Designing a minibinder for the ribonuclease P protein component

The target is the ribonuclease P protein component from Eubacteriales: MKKIYRLRKRRDFNYTYKKGKSVANQYLVLVYRRSGLPVTRAGFSVSKKFGKSVKRNRIRRQLKEIYRKRIPYVKEGFDLIFVVRKNARDVEFSKIEEAVDNLLRRAELFKEMG

The starting binder is: NEDEEKVEEQVEEHAGGKSSKTKKKVRKLFREMLKKENALWAKMMKAYKAGNDKEFDKAKDKLVDVMSEYYTKIFKTLAQ

This is the structural model for those sequences.
């Protein structure tokens, strides 16, 4: 996923957690806020309690790929954090994909169909 | 106040259409979660200002755990 679409800095994570709205399902929490920037940036948070580093890195890679494919369809001007809940451990890719789509829809982050 | 407005928004987002009794239980859980979140945001900010990346990441990890645990409680309550 290209650097311009990544929420990377600790300051930006903290501000998004503090100021964002949240919506959750069984696998993920989405924290989101309007940033006013020309692109939407996404970050991915996985605690050490989720599992060992191999498992944590795998779910991060899956989420980055799922989100990357949706970038053309997601509204600009937001900062997002996808928080991985413990229930997402060992869950198949298609279920994580559905969970991402569920949250983007509920947060009204998909572009309108013309 | 702003904290109570945020709690009410979360209750409507996740428990809209549920009974008054269920909403009351969920509201209590969101209040507890927000209190813990506020404490962790303060720890993250203090660590950030001090340039302490390890303490920042530790507090952020705890924040992720708090959100995961409280949504588990909330969804269990909603399933009753």
């Amino acid at each position: 996923m290209k650097k311009i679409y990544r929420l990377r800095k600790r300051r930006d994570f903290n501000y998004t957690y503090k100021k964002g709205k949240s919506v959750a399902n069984q696998y993920l929490v989405l924290v989101y806020r309007r940033s006013g920037l020309p692109v939407t940036r996404a970050g991915f948070s996985v605690s050490k309690k989720f599992g060992k580093s191999v498992k944590r890195n795998r779910i991060r890679r899956q989420l980055k790929e799922i989100y990357r494919k949706r970038i053309p369809y997601v509204k600009e001007g937001f900062d997002l954090i996808f928080v991985v809940r413990k229930n997402a451990r060992d869950v198949e890719f298609s279920k994580i994909e559905e969970a991402v789509d569920n949250l983007l829809r509920r947060a009204e982050l998909f572009k309108e169909m013309g | 106040n702003e904290d109570e407005e945020k709690v009410e928004e979360q209750v409507e987002e996740h428990a809209g259409g549920k009974s008054s009794k269920t909403k009351k239980k969920v509201r209590k859980l969101f209040r507890e979660m927000l209190k813990k979140e506020n404490a962790l945001w303060a720890k993250m900010m203090k660590a950030y200002k001090a340039g302490n990346d390890k303490e920042f990441d530790k507090a952020k990890d705890k924040l992720v755990d708090v959100m995961s645990e409280y949504y588990t409680k909330i969804f269990k309550t909603l399933a009753q």

All structures and binding effects here are computed rather than measured, and may be mistaken.

How does the binder mutant F56→T + Y71→D look for binding? Poor: predicted binding deteriorates sharply. In the binder's third helix, F56 lay against the target's R10 and N14, while Y71 covered its A24, V29 and R85 and hydrogen-bonded to its S22. No reliable pose emerges without these rings, though either swap could be responsible. The start remains the working design.

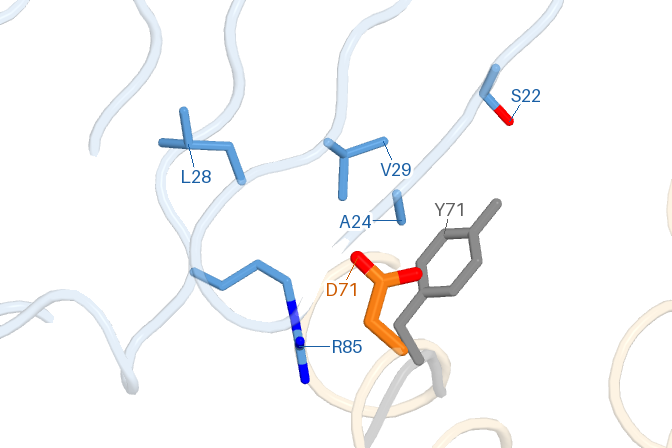
Y71→D, overlaid on the earlier pose near target S22, A24, V29 and R85, with the old side chain gray, the new one orange and target residues blue. Dashes in these pictures mark polar contacts in a single prediction; a bond that most other predictions lack is treated as absent in the text.

Only mutants that improve binding are worth keeping, so does D65→N + Y71→F qualify? It does; predicted binding goes up. N65 keeps the hydrogen bond to the target's S47 and the contact with its K49, but gives up the salt bridge. F71 still covers target A24, V29 and R85, without the bond to S22. Those polar links appear dispensable, though neither swap can claim the gain alone. Both enter the working design.

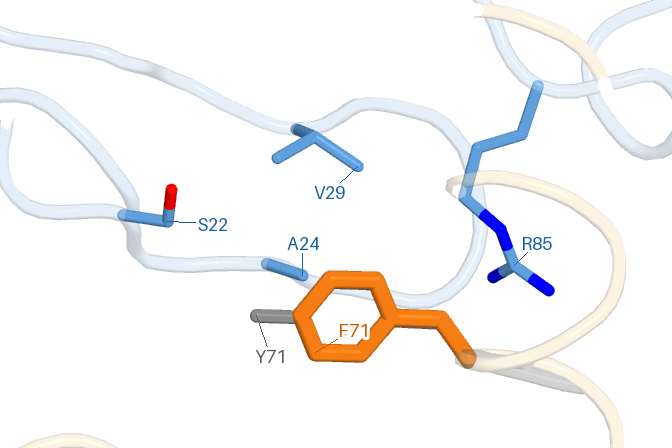
Y71→F beside target S22, A24, V29 and R85.

Where does D57→W stand relative to the working design? Far behind in predicted binding. D57, in the third helix, formed a salt bridge with the target's R10. Tryptophan touches that arginine but cannot pair with its charge, which probably explains the loss.

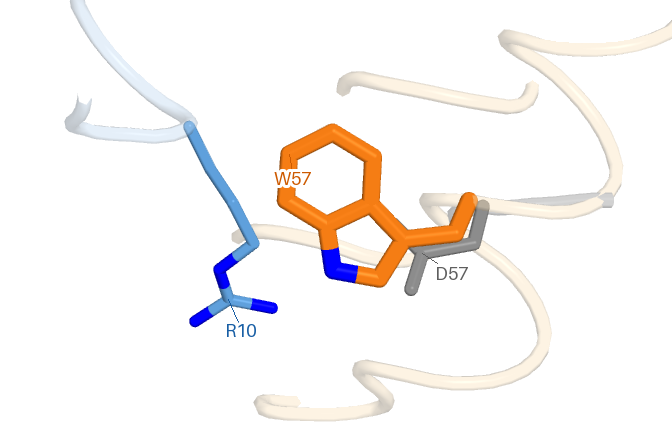
D57→W beside target R10.

How does K60→Y + E69→D fare? About equally, by prediction. Y60 keeps the lysine's contacts with the target's F13 and Y17 and adds hydrogen bonds to its Y17 and S45. Residue 69 goes from grazing target K49 to a salt bridge with target K86. The added links bring no clear gain, and neither swap is kept.

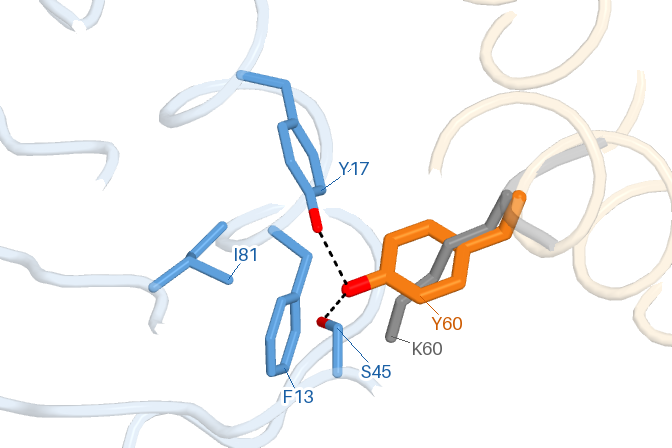
K60→Y among target F13, Y17, S45 and I81.

What is the outlook for K60→P? Poor, with a steep fall in predicted binding. The lysine rested against the target's F13 and Y17, whereas the mutant finds no dependable pose. Proline lacks a backbone amide hydrogen and likely distorts the third helix.

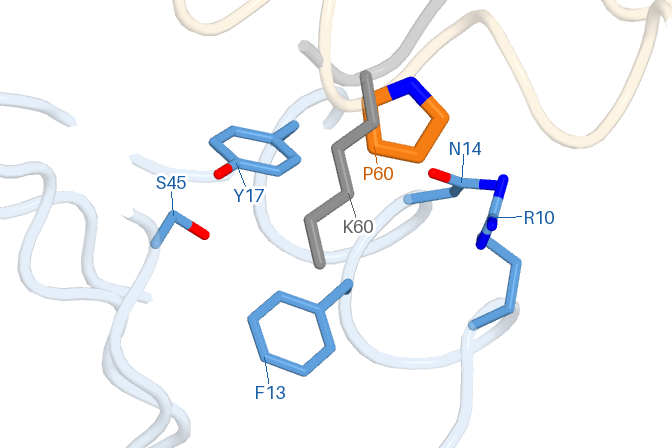
K60→P near target F13, Y17 and S45.

Does Q10→E + F75→W earn a place? It doesn't; predicted binding drops a long way. In the first helix, E10 hydrogen-bonds to the target's S22, which Q10 only brushed. Near the end of the third, W75 keeps target A24 and N25 but loses R85. Binder H14 also loses its bond to the target's A24 backbone. The larger ring may shift the fit, but the swaps cannot be separated.

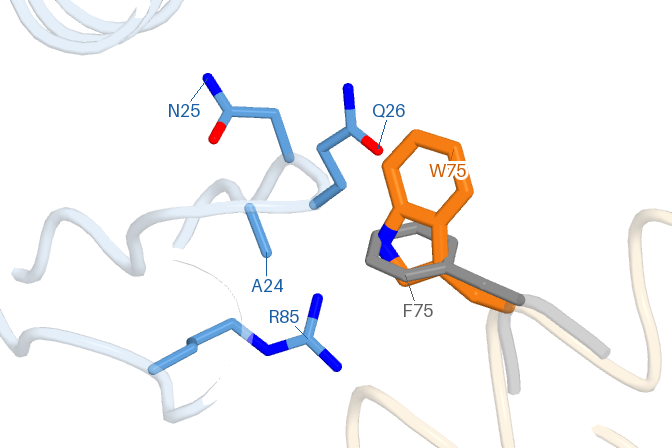
F75→W near target A24, N25 and R85.

Where does F75→L rank against the working design? Behind it in predicted binding. Phenylalanine spanned the target's A24, N25 and R85, while leucine reaches only N25. Binder D68's eventual site, still S68 here, also loses its bond to the target's K86 backbone. A broad, flat ring seems to fill this spot better.

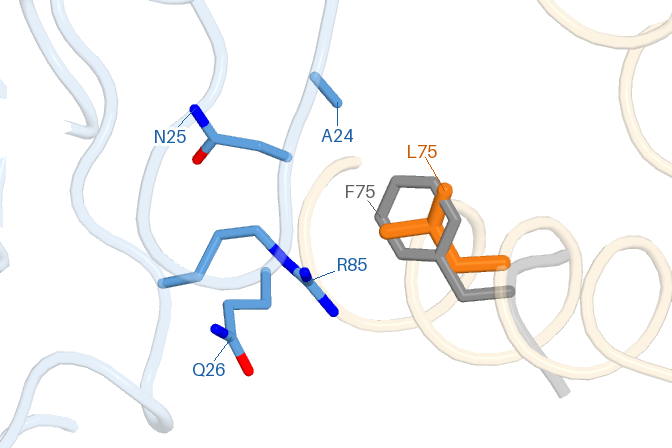
F75→L near target A24, N25 and R85.

How does F71→I + T72→R do against the target? Far worse, by prediction, with no trustworthy pose. F71 covered the target's A24, V29 and R85, and T72 hydrogen-bonded to that same arginine. Losing the ring could hurt, as could placing a positive charge beside target R85.

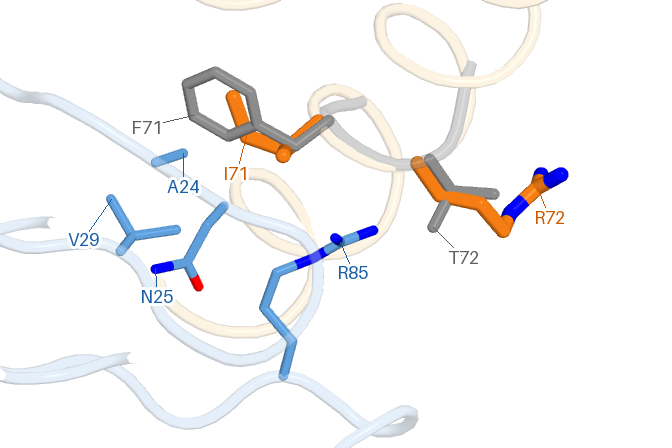
F71→I + T72→R near target A24, V29 and R85.

How does H14→F + E69→Q look? Poor; predicted binding weakens greatly. F14, in the first helix, touches the target's V23 and A24 but cannot make histidine's hydrogen bond to the A24 backbone. Q69 loses a faint contact with target K49. The missing hydrogen bond is a plausible cause, though unproven in a double swap.

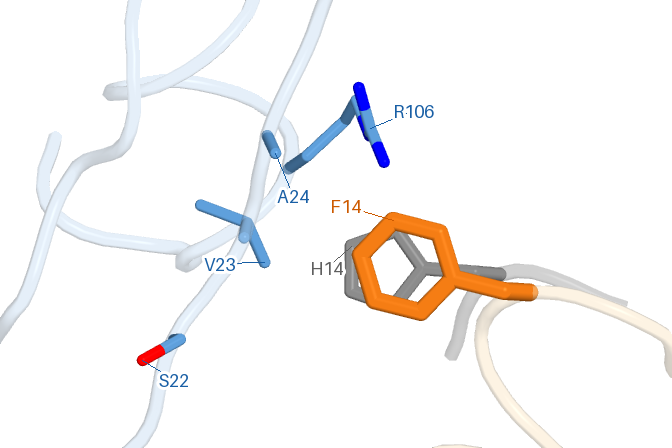
H14→F near target V23 and A24.

Does W41→Y make the cut? It does; predicted binding rises. In the second helix, tryptophan touched only the target's K18. Tyrosine keeps that contact, leans on target Y17 and hydrogen-bonds to its backbone, so the well-placed hydroxyl probably helps. Y41 joins the working design.

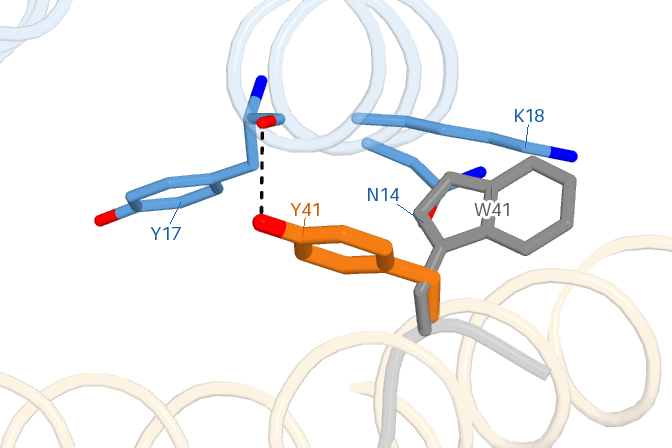
W41→Y beside target Y17 and K18.

Where does K60→Q + S68→D stand? Ahead of the working design in predicted binding. Q60 stays against the target's Y17 but leaves its F13. D68 preserves serine's links to target R85 and the K86 backbone, and adds a salt bridge to R85. Removing a positive charge and adding a negative one should both suit this basic surface, so the credit is unresolved. Both are carried forward.

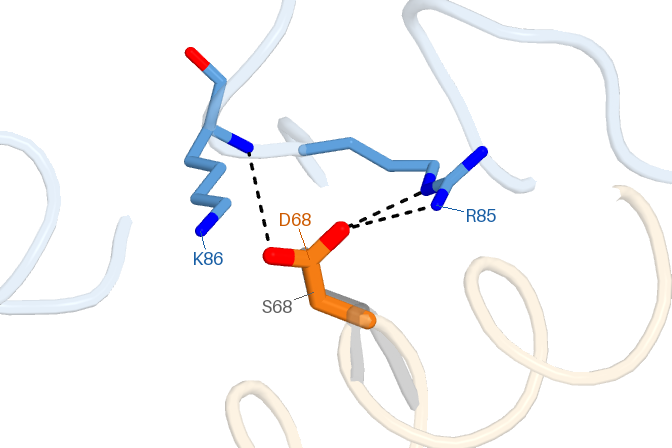
S68→D beside target R85 and K86.

How does F75→Y fare against the working design? Worse, by prediction. Tyrosine stays on the target's A24 and hydrogen-bonds to its backbone, but loses N25 and R85. Satisfying the hydroxyl may pull the ring from a better seat.

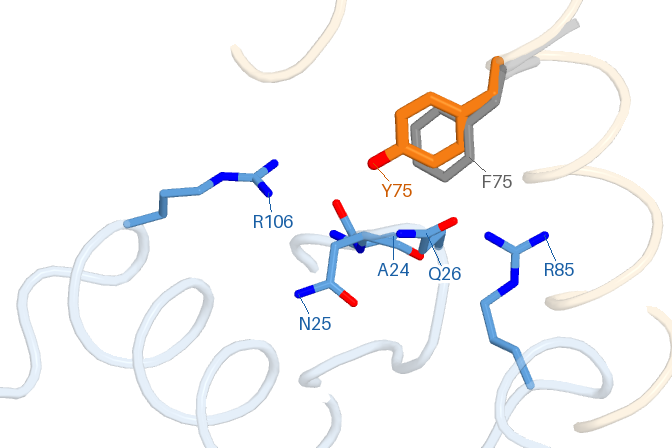
F75→Y near target A24, N25 and R85.

What are the prospects for D57→S + F75→H? Poor, as predicted binding declines. S57 loses the salt bridge to the target's R10 and makes no lasting contact. H75 keeps target A24 and N25, and meets R85 through a hydrogen bond in place of ring contact. Either swap could be costly, given the earlier single swaps at these positions.

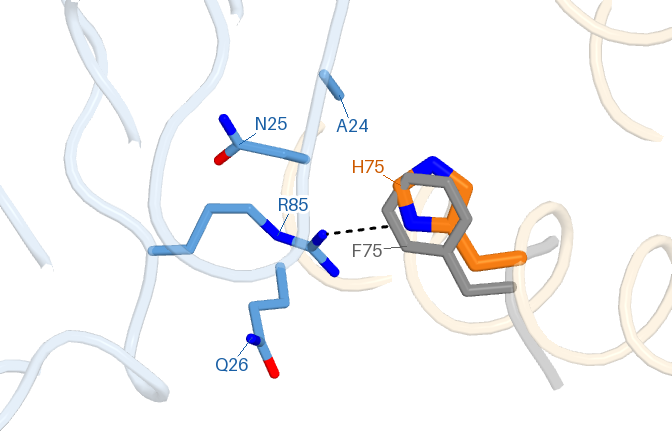
F75→H near target A24, N25 and R85.

Does Y48→W qualify as an improvement? It doesn't; predicted binding is flat. Both rings lie against the target's R11 from the second helix, so the larger one finds no new partner. Y48 stays.

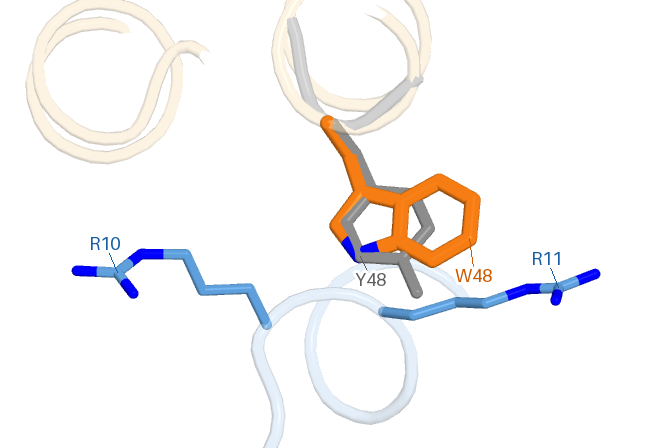
Y48→W beside target R10 and R11.

Where does H14→Y + Q60→M rank? Level with the working design in predicted binding. Y14 keeps the hydrogen bond to the target's A24 backbone and adds one to its R106, but leaves its V23. M60 touches target F13 as well as Y17. Gains and losses may cancel, and neither swap is adopted.

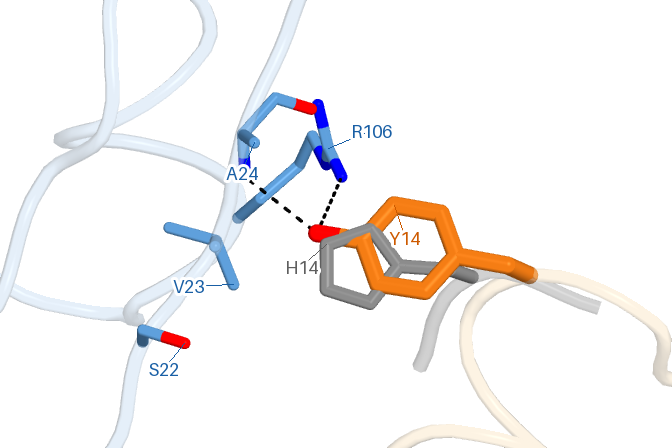
H14→Y near target V23, A24 and R106.

How does D53→S + F71→S perform? Predicted binding is worse. At the start of the third helix, S53 gives up a salt bridge and scarcely reaches the target's R10. S71 touches target R85 but uncovers A24 and V29. Both the lost charge pair and the lost nonpolar cover are plausible causes.

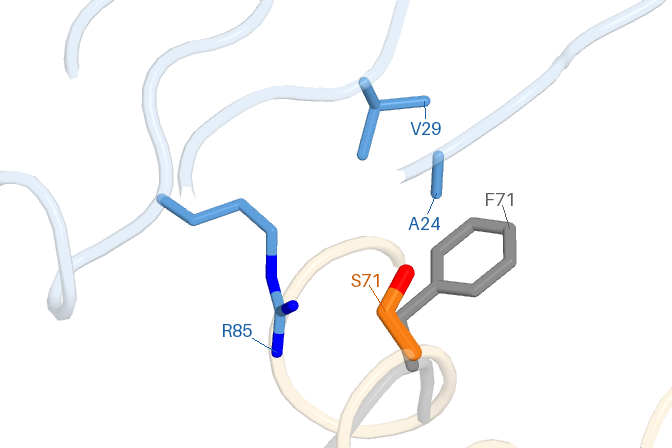
F71→S near target A24, V29 and R85.

How does Q60→L + D68→Y look for binding? Poor, with a large predicted loss. L60 touches the target's Y17, as glutamine did. Y68 spreads over target S47, V84, R85 and K86 and bonds to the V84 backbone, but forfeits the R85 salt bridge and the hydrogen bonds to R85 and K86. Wider contact may not repay that loss, although leucine could contribute too.

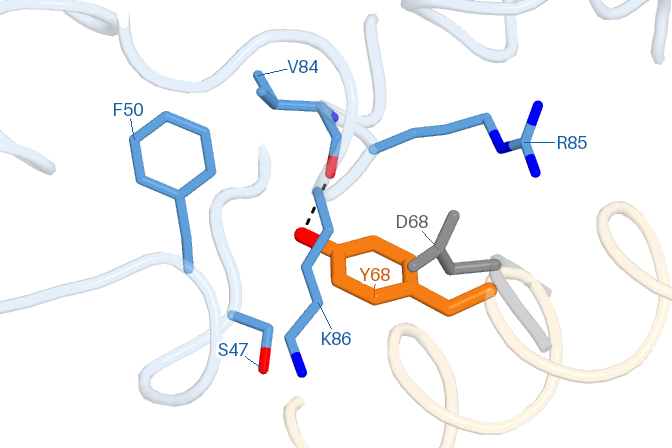
D68→Y among target S47, V84, R85 and K86.

Is Y48→D + N65→D worth keeping? No; predicted binding is essentially unchanged. D48 forms a salt bridge with the target's R11, and D65 restores the one with its K49. Meanwhile binder D61 loses its hydrogen bond to target S47 and its contact with K48. Exposed salt bridges compete with water, which may limit their value.

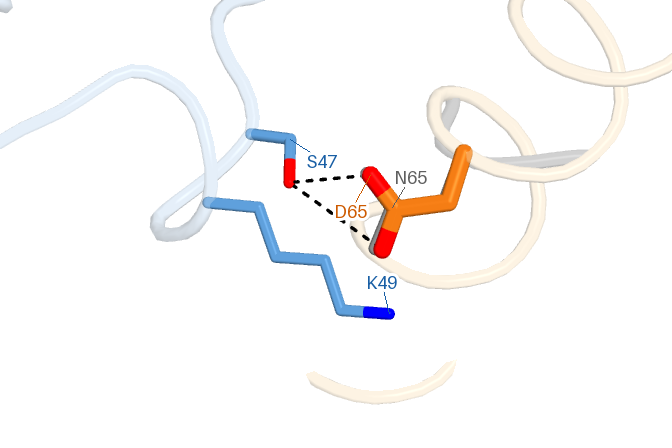
N65→D beside target S47 and K49.

The best design overall carries W41→Y + K60→Q + D65→N + S68→D + Y71→F. It is predicted to bind far better than the start, with a confidently modelled interface: NEDEEKVEEQVEEHAGGKSSKTKKKVRKLFREMLKKENALYAKMMKAYKAGNDKEFDKAQDKLVNVMDEYFTKIFKTLAQ

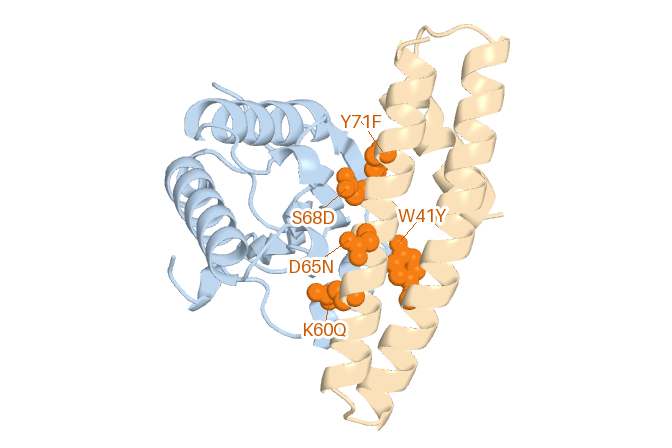
The final complex, with the target pale blue, the binder pale orange and side chains that differ from the start as orange spheres.

The predictions favor a binder whose third helix combines aromatic cover with well-placed acids. Binder F71 covers the target's A24 and V29, and F75 spans its A24, N25 and R85, where no replacement tried does as well. Binder D57 pairs with target R10, supported by D53, while D68 and T72 hold target R85. From the other helices, binder Y41 hydrogen-bonds to the target's Y17 backbone, and position 14 appears to need a hydrogen-bond donor for the A24 backbone. Binder F56 against target R10 and N14 is also worth retaining, though it is never changed alone.

Binder positions 48, 60 and 65 seem more forgiving. The predictions argue against proline at 60 and bulk in place of the acid at 57. Less certainly, since these swaps come in pairs, they argue against losing the ring at 71, tyrosine at 68 and arginine at 72. Extra hydrogen bonds and salt bridges do not by themselves ensure better predicted binding.